Designing a nanobody against a bacterial glutathione S-transferase

This site on glutathione S-transferase from a Rhodospirillaceae bacterium poses a mixed chemical problem: its helices and loops set greasy side chains among charged ones, many of them acidic. A binder must cover the former without stranding the latter away from water.

Target sequence: MTYRLYLSTNTYALTVQALMEDMGLDHELVWVDIFQDTPDEDLLKVSPHSRVPALNADGTVLFETGAIALWLAEQHGDGDYLIPPGDPRRGIFLQWFHYLATTLQPDVMMQFHPESYAADDATQARLREAAFGRLDKVFRTLDDALADGPWFFGDTITVLDFLLGMQATWPEIYPETIHAYPNLTRHQQALLERPSVQRVFGIHRETMRGNGEELVLAMEPAGW

Starting nanobody: QVQLVESGGGLVQAGGSLRLSCAASGSISSISVMGWYRQAPGKERELVAAIYTYNGRTYYADSVKGRFTISRDNAKNTVYLQMNSLKPEDTAVYYCAAYDRRRRRSYWGQGTQVTVSS

The predicted pose of the binder on its target:
Amino acid sequence: MTYRLYLSTNTYALTVQALMEDMGLDHELVWVDIFQDTPDEDLLKVSPHSRVPALNADGTVLFETGAIALWLAEQHGDGDYLIPPGDPRRGIFLQWFHYLATTLQPDVMMQFHPESYAADDATQARLREAAFGRLDKVFRTLDDALADGPWFFGDTITVLDFLLGMQATWPEIYPETIHAYPNLTRHQQALLERPSVQRVFGIHRETMRGNGEELVLAMEPAGW
Amino acid sequence: QVQLVESGGGLVQAGGSLRLSCAASGSISSISVMGWYRQAPGKERELVAAIYTYNGRTYYADSVKGRFTISRDNAKNTVYLQMNSLKPEDTAVYYCAAYDRRRRRSYWGQGTQVTVSS
Repeated sequence: MTYRLYLSTNTYALTVQALMEDMGLDHELVWVDIFQDTPDEDLLKVSPHSRVPALNADGTVLFETGAIALWLAEQHGDGDYLIPPGDPRRGIFLQWFHYLATTLQPDVMMQFHPESYAADDATQARLREAAFGRLDKVFRTLDDALADGPWFFGDTITVLDFLLGMQATWPEIYPETIHAYPNLTRHQQALLERPSVQRVFGIHRETMRGNGEELVLAMEPAGW
Repeated sequence: QVQLVESGGGLVQAGGSLRLSCAASGSISSISVMGWYRQAPGKERELVAAIYTYNGRTYYADSVKGRFTISRDNAKNTVYLQMNSLKPEDTAVYYCAAYDRRRRRSYWGQGTQVTVSS
């Protein structure tokens, strides 16, 4: 299987990149700039909203971070990185999978991109404030879920941990800091100790420094 | 385009105080972090302090913690760096910087000289 991952620096695409590195999967990186005003024409062929990640797997194109991550876990590792159908824990796995994709991610997007919802600055500021309130509750819920950590399923890492971990590195999503959530902090520290994650973060930190984004890199939380 | 206008630099005796200001104007709606860098002669530019514009979270370099305070006036789109207990090693050109998260681009002021005499 030949994989081509479409990605931009310091985006959700890190989830798929880190997962593929951790699984030891060969892949090519297709760097696109989703932050430009004009959509990348090659990205539009594989991603209808000009978003990353998108994955080309021998001509089959997938988008949606969660779908790509779960599909890769189903294709490789014989049930590693997931809780398979038939396992009594499958329902809880699906619960957190969808929570990360449909509860956490939209509130993160509201915090980063309120301009997608409102044109005026005052309304955007109110949306960010609301997103902080929602994210505090979301992070407390996730913190409780990680109480027996470091991973959602104790000592067994799954795609859930990559889906959470890449979002959780962005300091702008916390009303205060990640340190208000001790189990989430432990989760991030454990994830950042993995050689695969260190390699991916190293690539992105180097690219961000080359782009002059060091002001962002100095901000907490831990990781990168 | 984003413009950053710094003010407040000057000469001060060790132990003294200065307050730097940086006013931001132009297309500033997606500026998510503002901060101050400094560069002493023969040294690399270093980040001194930063503030998130959305929630007021701050960062300080270890060398300035407890002495410098960054703050923001949202109505004026201005960040301030209050520098107390100044030391000769704080002597540098101080640059205001702003990061536009939507455009993934940083903007820089022209710099203001701070000189701390012994």

All structures and effects here come from a prediction model, and real binding may differ. Residues are numbered sequentially along each chain, not by an antibody scheme. Each variant is built on and compared with the template, the best design so far. Mutations are always in the binder.

1. Problem: Binder Tyr99 and Arg104, in CDR3, both engage target Glu213, by a hydrogen bond and a salt bridge respectively. Is binding preserved in the variant with Tyr99 to Pro and Arg104 to Asn? Solution: No, predicted binding is greatly reduced, and no reliable pose emerges. Removing both partners of Glu213 may be the cause.

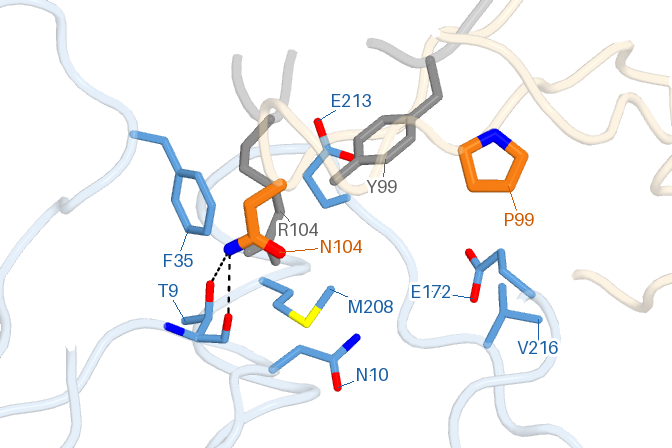
Tyr99 to Pro and Arg104 to Asn near target Thr9, Phe35 and Glu213, with old side chains gray, new ones orange and target residues blue. These views use one predicted model apiece and draw its polar contacts as dashes; the discussion ignores those that don't recur across predictions.

2. Problem: Binder Gly35 (CDR1) grazes target Leu215, and Tyr54 (CDR2) rests against target Arg128. True or false: Gly35 to Ser with Tyr54 to Asn would cost binding. Solution: True; the predicted loss is large, leaving the pose uncertain. Serine may crowd its site, or asparagine may offer too little nonpolar surface.

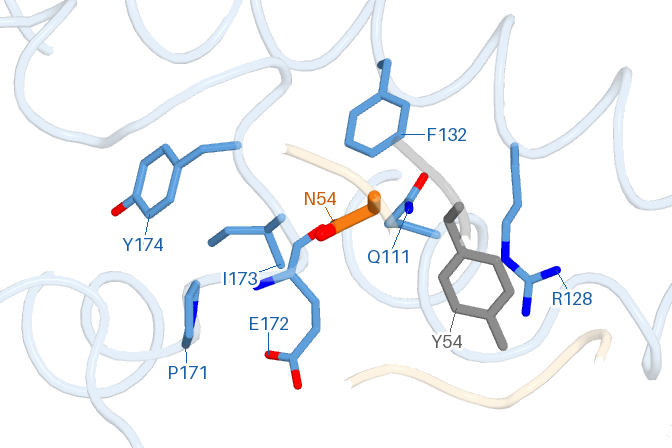
Tyr54 to Asn near target Arg128 and Phe132.

3. Problem: Binder Met34 (CDR1) only brushes target Leu215, while Tyr99 contacts target Glu213 and Val216. Do Met34 to Leu and Tyr99 to Arg damage the interface? Solution: Yes, binding is expected to suffer, and the model cannot place the binder confidently. Arginine complements glutamate's charge but may not replace the ring's fit against Val216.

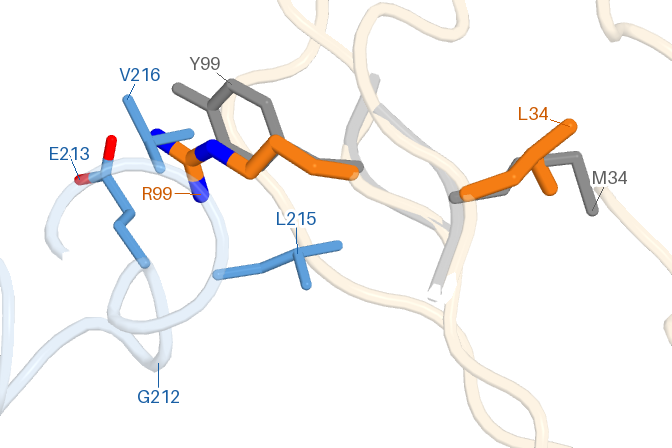
Tyr99 to Arg and Met34 to Leu, overlaid on the template's pose, near target Glu213, Leu215 and Val216.

4. Problem: In CDR2, Tyr52 lies against target Pro171, Glu172 and Met219, and Tyr54 against Arg128. Do Tyr52 to Leu and Tyr54 to Leu give the target a stronger partner? Solution: Yes, a stronger one in the model, and this becomes the template. Leu52 keeps Met219, Leu54 adds Phe132, and binder Arg102 gains a salt bridge to target Glu115. Compact nonpolar side chains may seat the loop better than rings do.

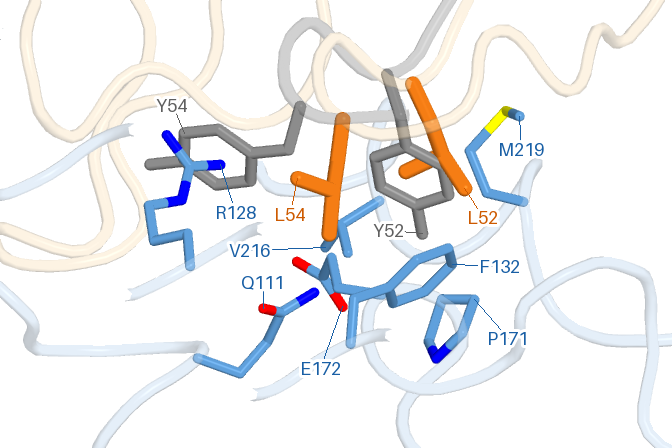
Tyr52 to Leu and Tyr54 to Leu near target Arg128, Phe132 and Met219.

5. Problem: CDR2's Asn55 touches target Phe132 and hydrogen-bonds to the backbone of Tyr174 and Pro175; Gly56 has no steady contact. Would Asn55 to Gly with Gly56 to Pro be an upgrade? Solution: Yes, a predicted upgrade, and both are carried forward. The hydrogen bonds go, but Pro56 meets target Glu176 and binder Ser29 bonds to target Gln124. Flexible glycine beside rigid proline may favor a better-fitting turn.

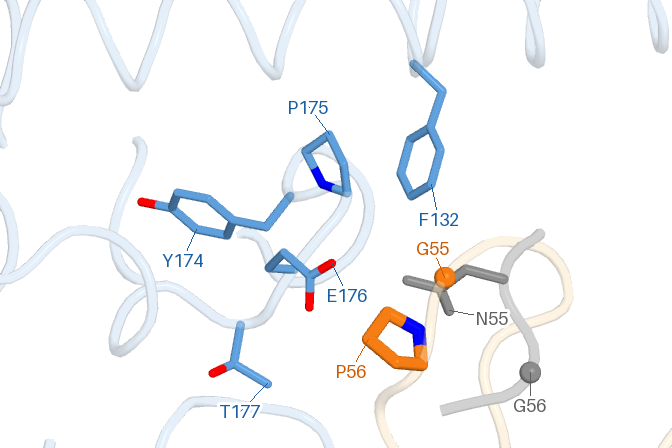
Asn55 to Gly and Gly56 to Pro near target Phe132, Pro175 and Glu176.

6. Problem: Binder Met34 and Ala97 (CDR3) skim target Leu215, and Arg101 (CDR3) leans on target Phe112. Is binding preserved with Met34 to Tyr, Ala97 to Asp and Arg101 to Ser? Solution: No, computed binding falls sharply, with no dependable pose. Added bulk, a charge near leucine or lost cover for Phe112 could each be responsible.

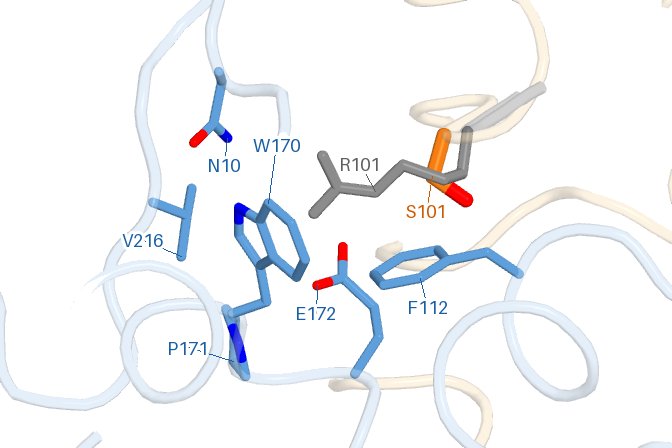
Arg101 to Ser near target Phe112 and Trp170.

7. Problem: Binder Val33 (CDR1) sits against target Leu215, Val216 and Met219; Ala50 (CDR2) hardly reaches Leu215 and Met219. True or false: Val33 to Met with Ala50 to Ile would cost binding. Solution: True, predicted binding declines. Met33 adds Glu172 and Ile50 presses on Leu215 and Met219, but binder Leu47, Arg57 and Tyr59 lose contacts along that stretch. The extra bulk may push these neighbors away.

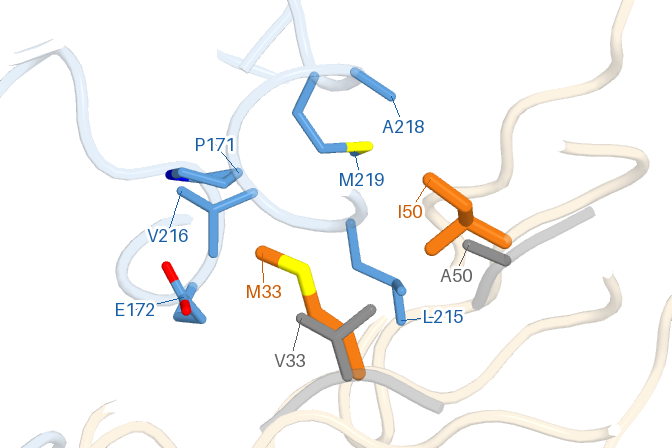
Val33 to Met and Ala50 to Ile near target Leu215, Val216 and Met219.

8. Problem: Binder Met34 is marginal to target Leu215, and Ser106 (CDR3) hydrogen-bonds to the backbone of target Gly212. Do Met34 to Thr and Ser106 to Thr damage the interface? Solution: No, predicted binding holds, though the template stays. Thr34 remains marginal and Thr106 only grazes Gly212, suggesting that this hydrogen bond is dispensable.

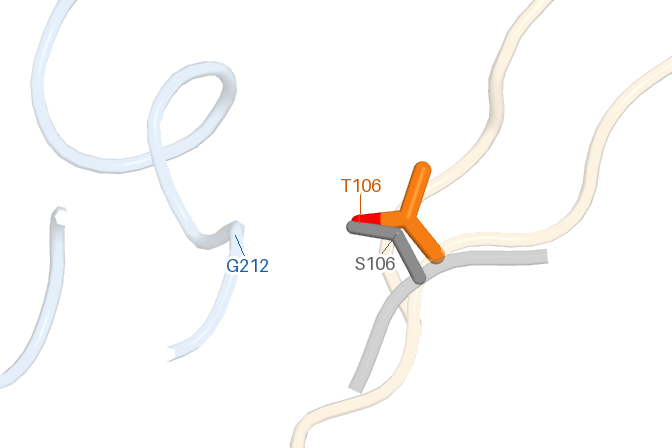
Ser106 to Thr beside target Gly212.

9. Problem: In CDR2, Thr58 brushes target Met219 and Tyr59 rests on Ala218. Do Thr58 to Val and Tyr59 to Val make a stronger partner? Solution: No, an equivalent one in the model, so neither is kept. Val58 stays peripheral and Val59 contacts Met219 instead, apparently trading one nonpolar contact for another.

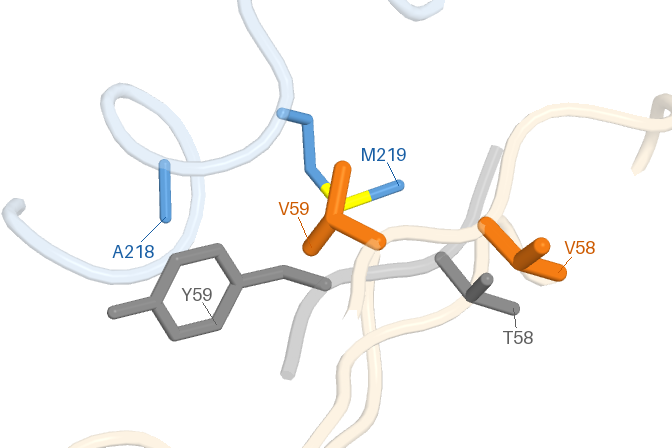
Thr58 to Val and Tyr59 to Val near target Ala218 and Met219.

10. Problem: CDR2's Arg57 hydrogen-bonds to the target backbone at Ala218, Met219 and Glu220. Tyr59 touches Ala218, and Tyr99 contacts Glu213, Leu215 and Val216. Would Arg57 to Leu, Tyr59 to His and Tyr99 to Pro be an upgrade? Solution: No, a steep predicted downgrade without a trustworthy pose. Neither leucine nor proline can replace those side-chain hydrogen bonds, though the blame cannot be apportioned.

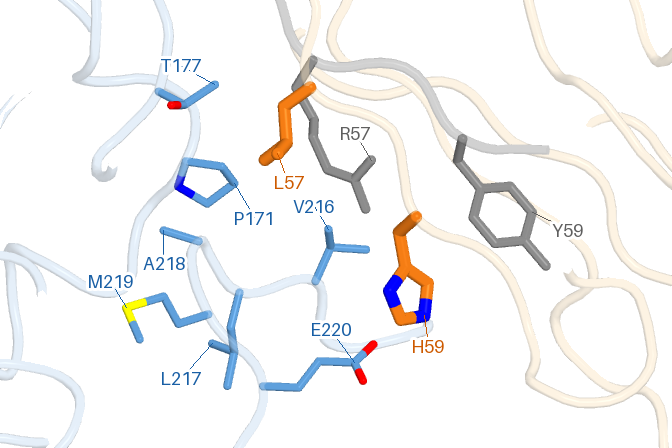
Arg57 to Leu and Tyr59 to His near target Ala218, Met219 and Glu220.

11. Problem: Binder Ile51 (CDR2) scarcely meets target Met219. Arg104 bonds to target Thr9's backbone, lies against Phe35 and pairs with Glu213. Is binding preserved with Ile51 to Phe and Arg104 to Gln? Solution: No, it is predicted to drop greatly. Gln104 keeps Thr9 and Phe35 but loses Glu213, pointing to the missing charge. Phe51 remains marginal, yet its bulk could also matter.

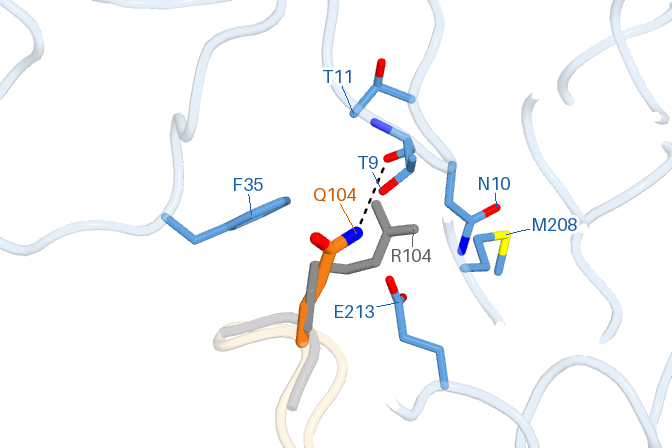
Arg104 to Gln near target Thr9, Phe35 and Glu213.

12. Problem: Binder Val33 contacts target Leu215, Val216 and Met219, Arg103 (CDR3) has no steady partner, and Ser106 bonds to target Gly212. True or false: Val33 to Ile, Arg103 to Lys and Ser106 to Thr would cost binding. Solution: False; predicted binding improves, and all three enter the template. Ile33 and Thr106 retain the old contacts. Lys103 forms a salt bridge with target Asp37, while binder Arg102 loses its bridge to Glu115. The new charge pair or a snugger fit at 33 may explain the gain.

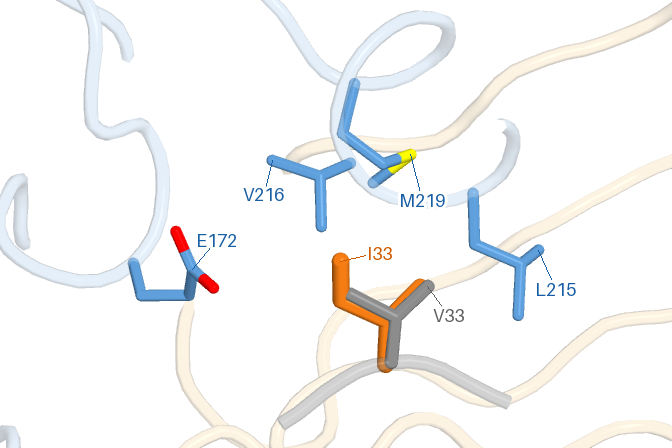
Val33 to Ile near target Leu215, Val216 and Met219.

13. Problem: Binder Ile33 covers target Leu215, Val216 and Met219; Leu52 touches Glu172 and Met219; Arg104 holds Thr9, Phe35 and Glu213. Do Ile33 to Met, Leu52 to Tyr and Arg104 to Gln damage the interface? Solution: Yes, modelled binding suffers badly, and the pose shifts. Met33 moves to target Trp224, Tyr52 loses Met219, and Gln104 bonds to Asn10's backbone but lacks Glu213. Loosening the nonpolar patch and the salt bridge together probably lets the binder slide.

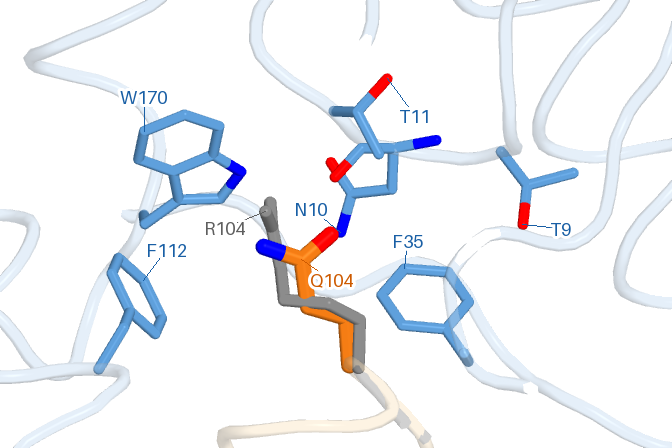
Arg104 to Gln near target Thr9, Asn10 and Phe35, with the old binder overlaid on the new pose.

14. Problem: CDR1's Ser29 now hydrogen-bonds to target Asp121, and binder Gly35 grazes target Leu215. Do Ser29 to Pro and Gly35 to Asp make a stronger partner? Solution: No, a far weaker one is predicted, and its pose is unresolved. Proline cannot donate the hydrogen bond, and aspartate may force a charge into a tight, greasy spot.

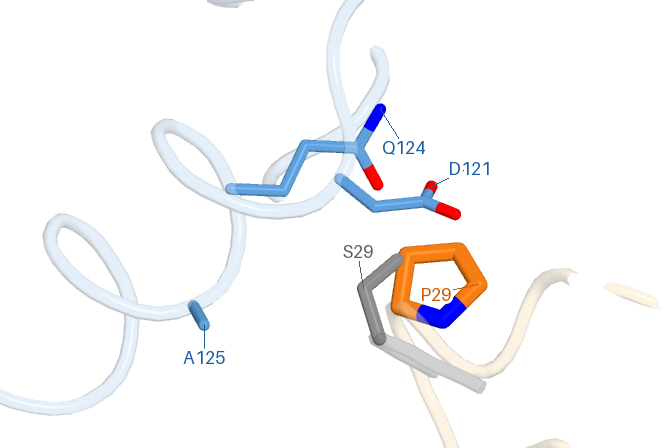
Ser29 to Pro, overlaid on the template's pose, near target Asp121 and Gln124.

The best design is variant 12, which also carries the mutations of variants 4 and 5. It is predicted to bind far better than the start, with a confidently modelled interface.

Final nanobody: QVQLVESGGGLVQAGGSLRLSCAASGSISSISIMGWYRQAPGKERELVAAILTLGPRTYYADSVKGRFTISRDNAKNTVYLQMNSLKPEDTAVYYCAAYDRRKRRTYWGQGTQVTVSS

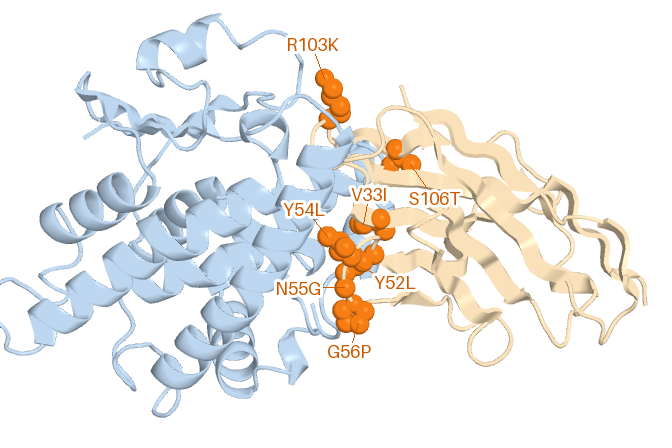
The final complex, target pale blue and binder pale orange, with side chains that differ from the start as orange spheres.

What does this target want? The predictions favor moderately sized nonpolar side chains, binder Ile33 and Leu52, on the patch formed by target Leu215, Val216 and Met219, with framework Tyr37 and Leu47 flanking Leu215. They also favor Leu54 against target Arg128 and Phe132, followed by a Gly55–Pro56 turn.

Around this core, they favor Tyr99 and positively charged Arg104 at target Glu213, Lys103 near Asp37, Arg101 on Phe112, and hydrogen-bond donors at 29 and 57. Binder positions 34, 58, 59 and 106 tolerate at least some change.

The changes to avoid are methionine at 33 and replacement of Gly35, Tyr99 or Arg104. Every variant containing one is predicted to bind worse, although each also carries other mutations, so no single effect is isolated.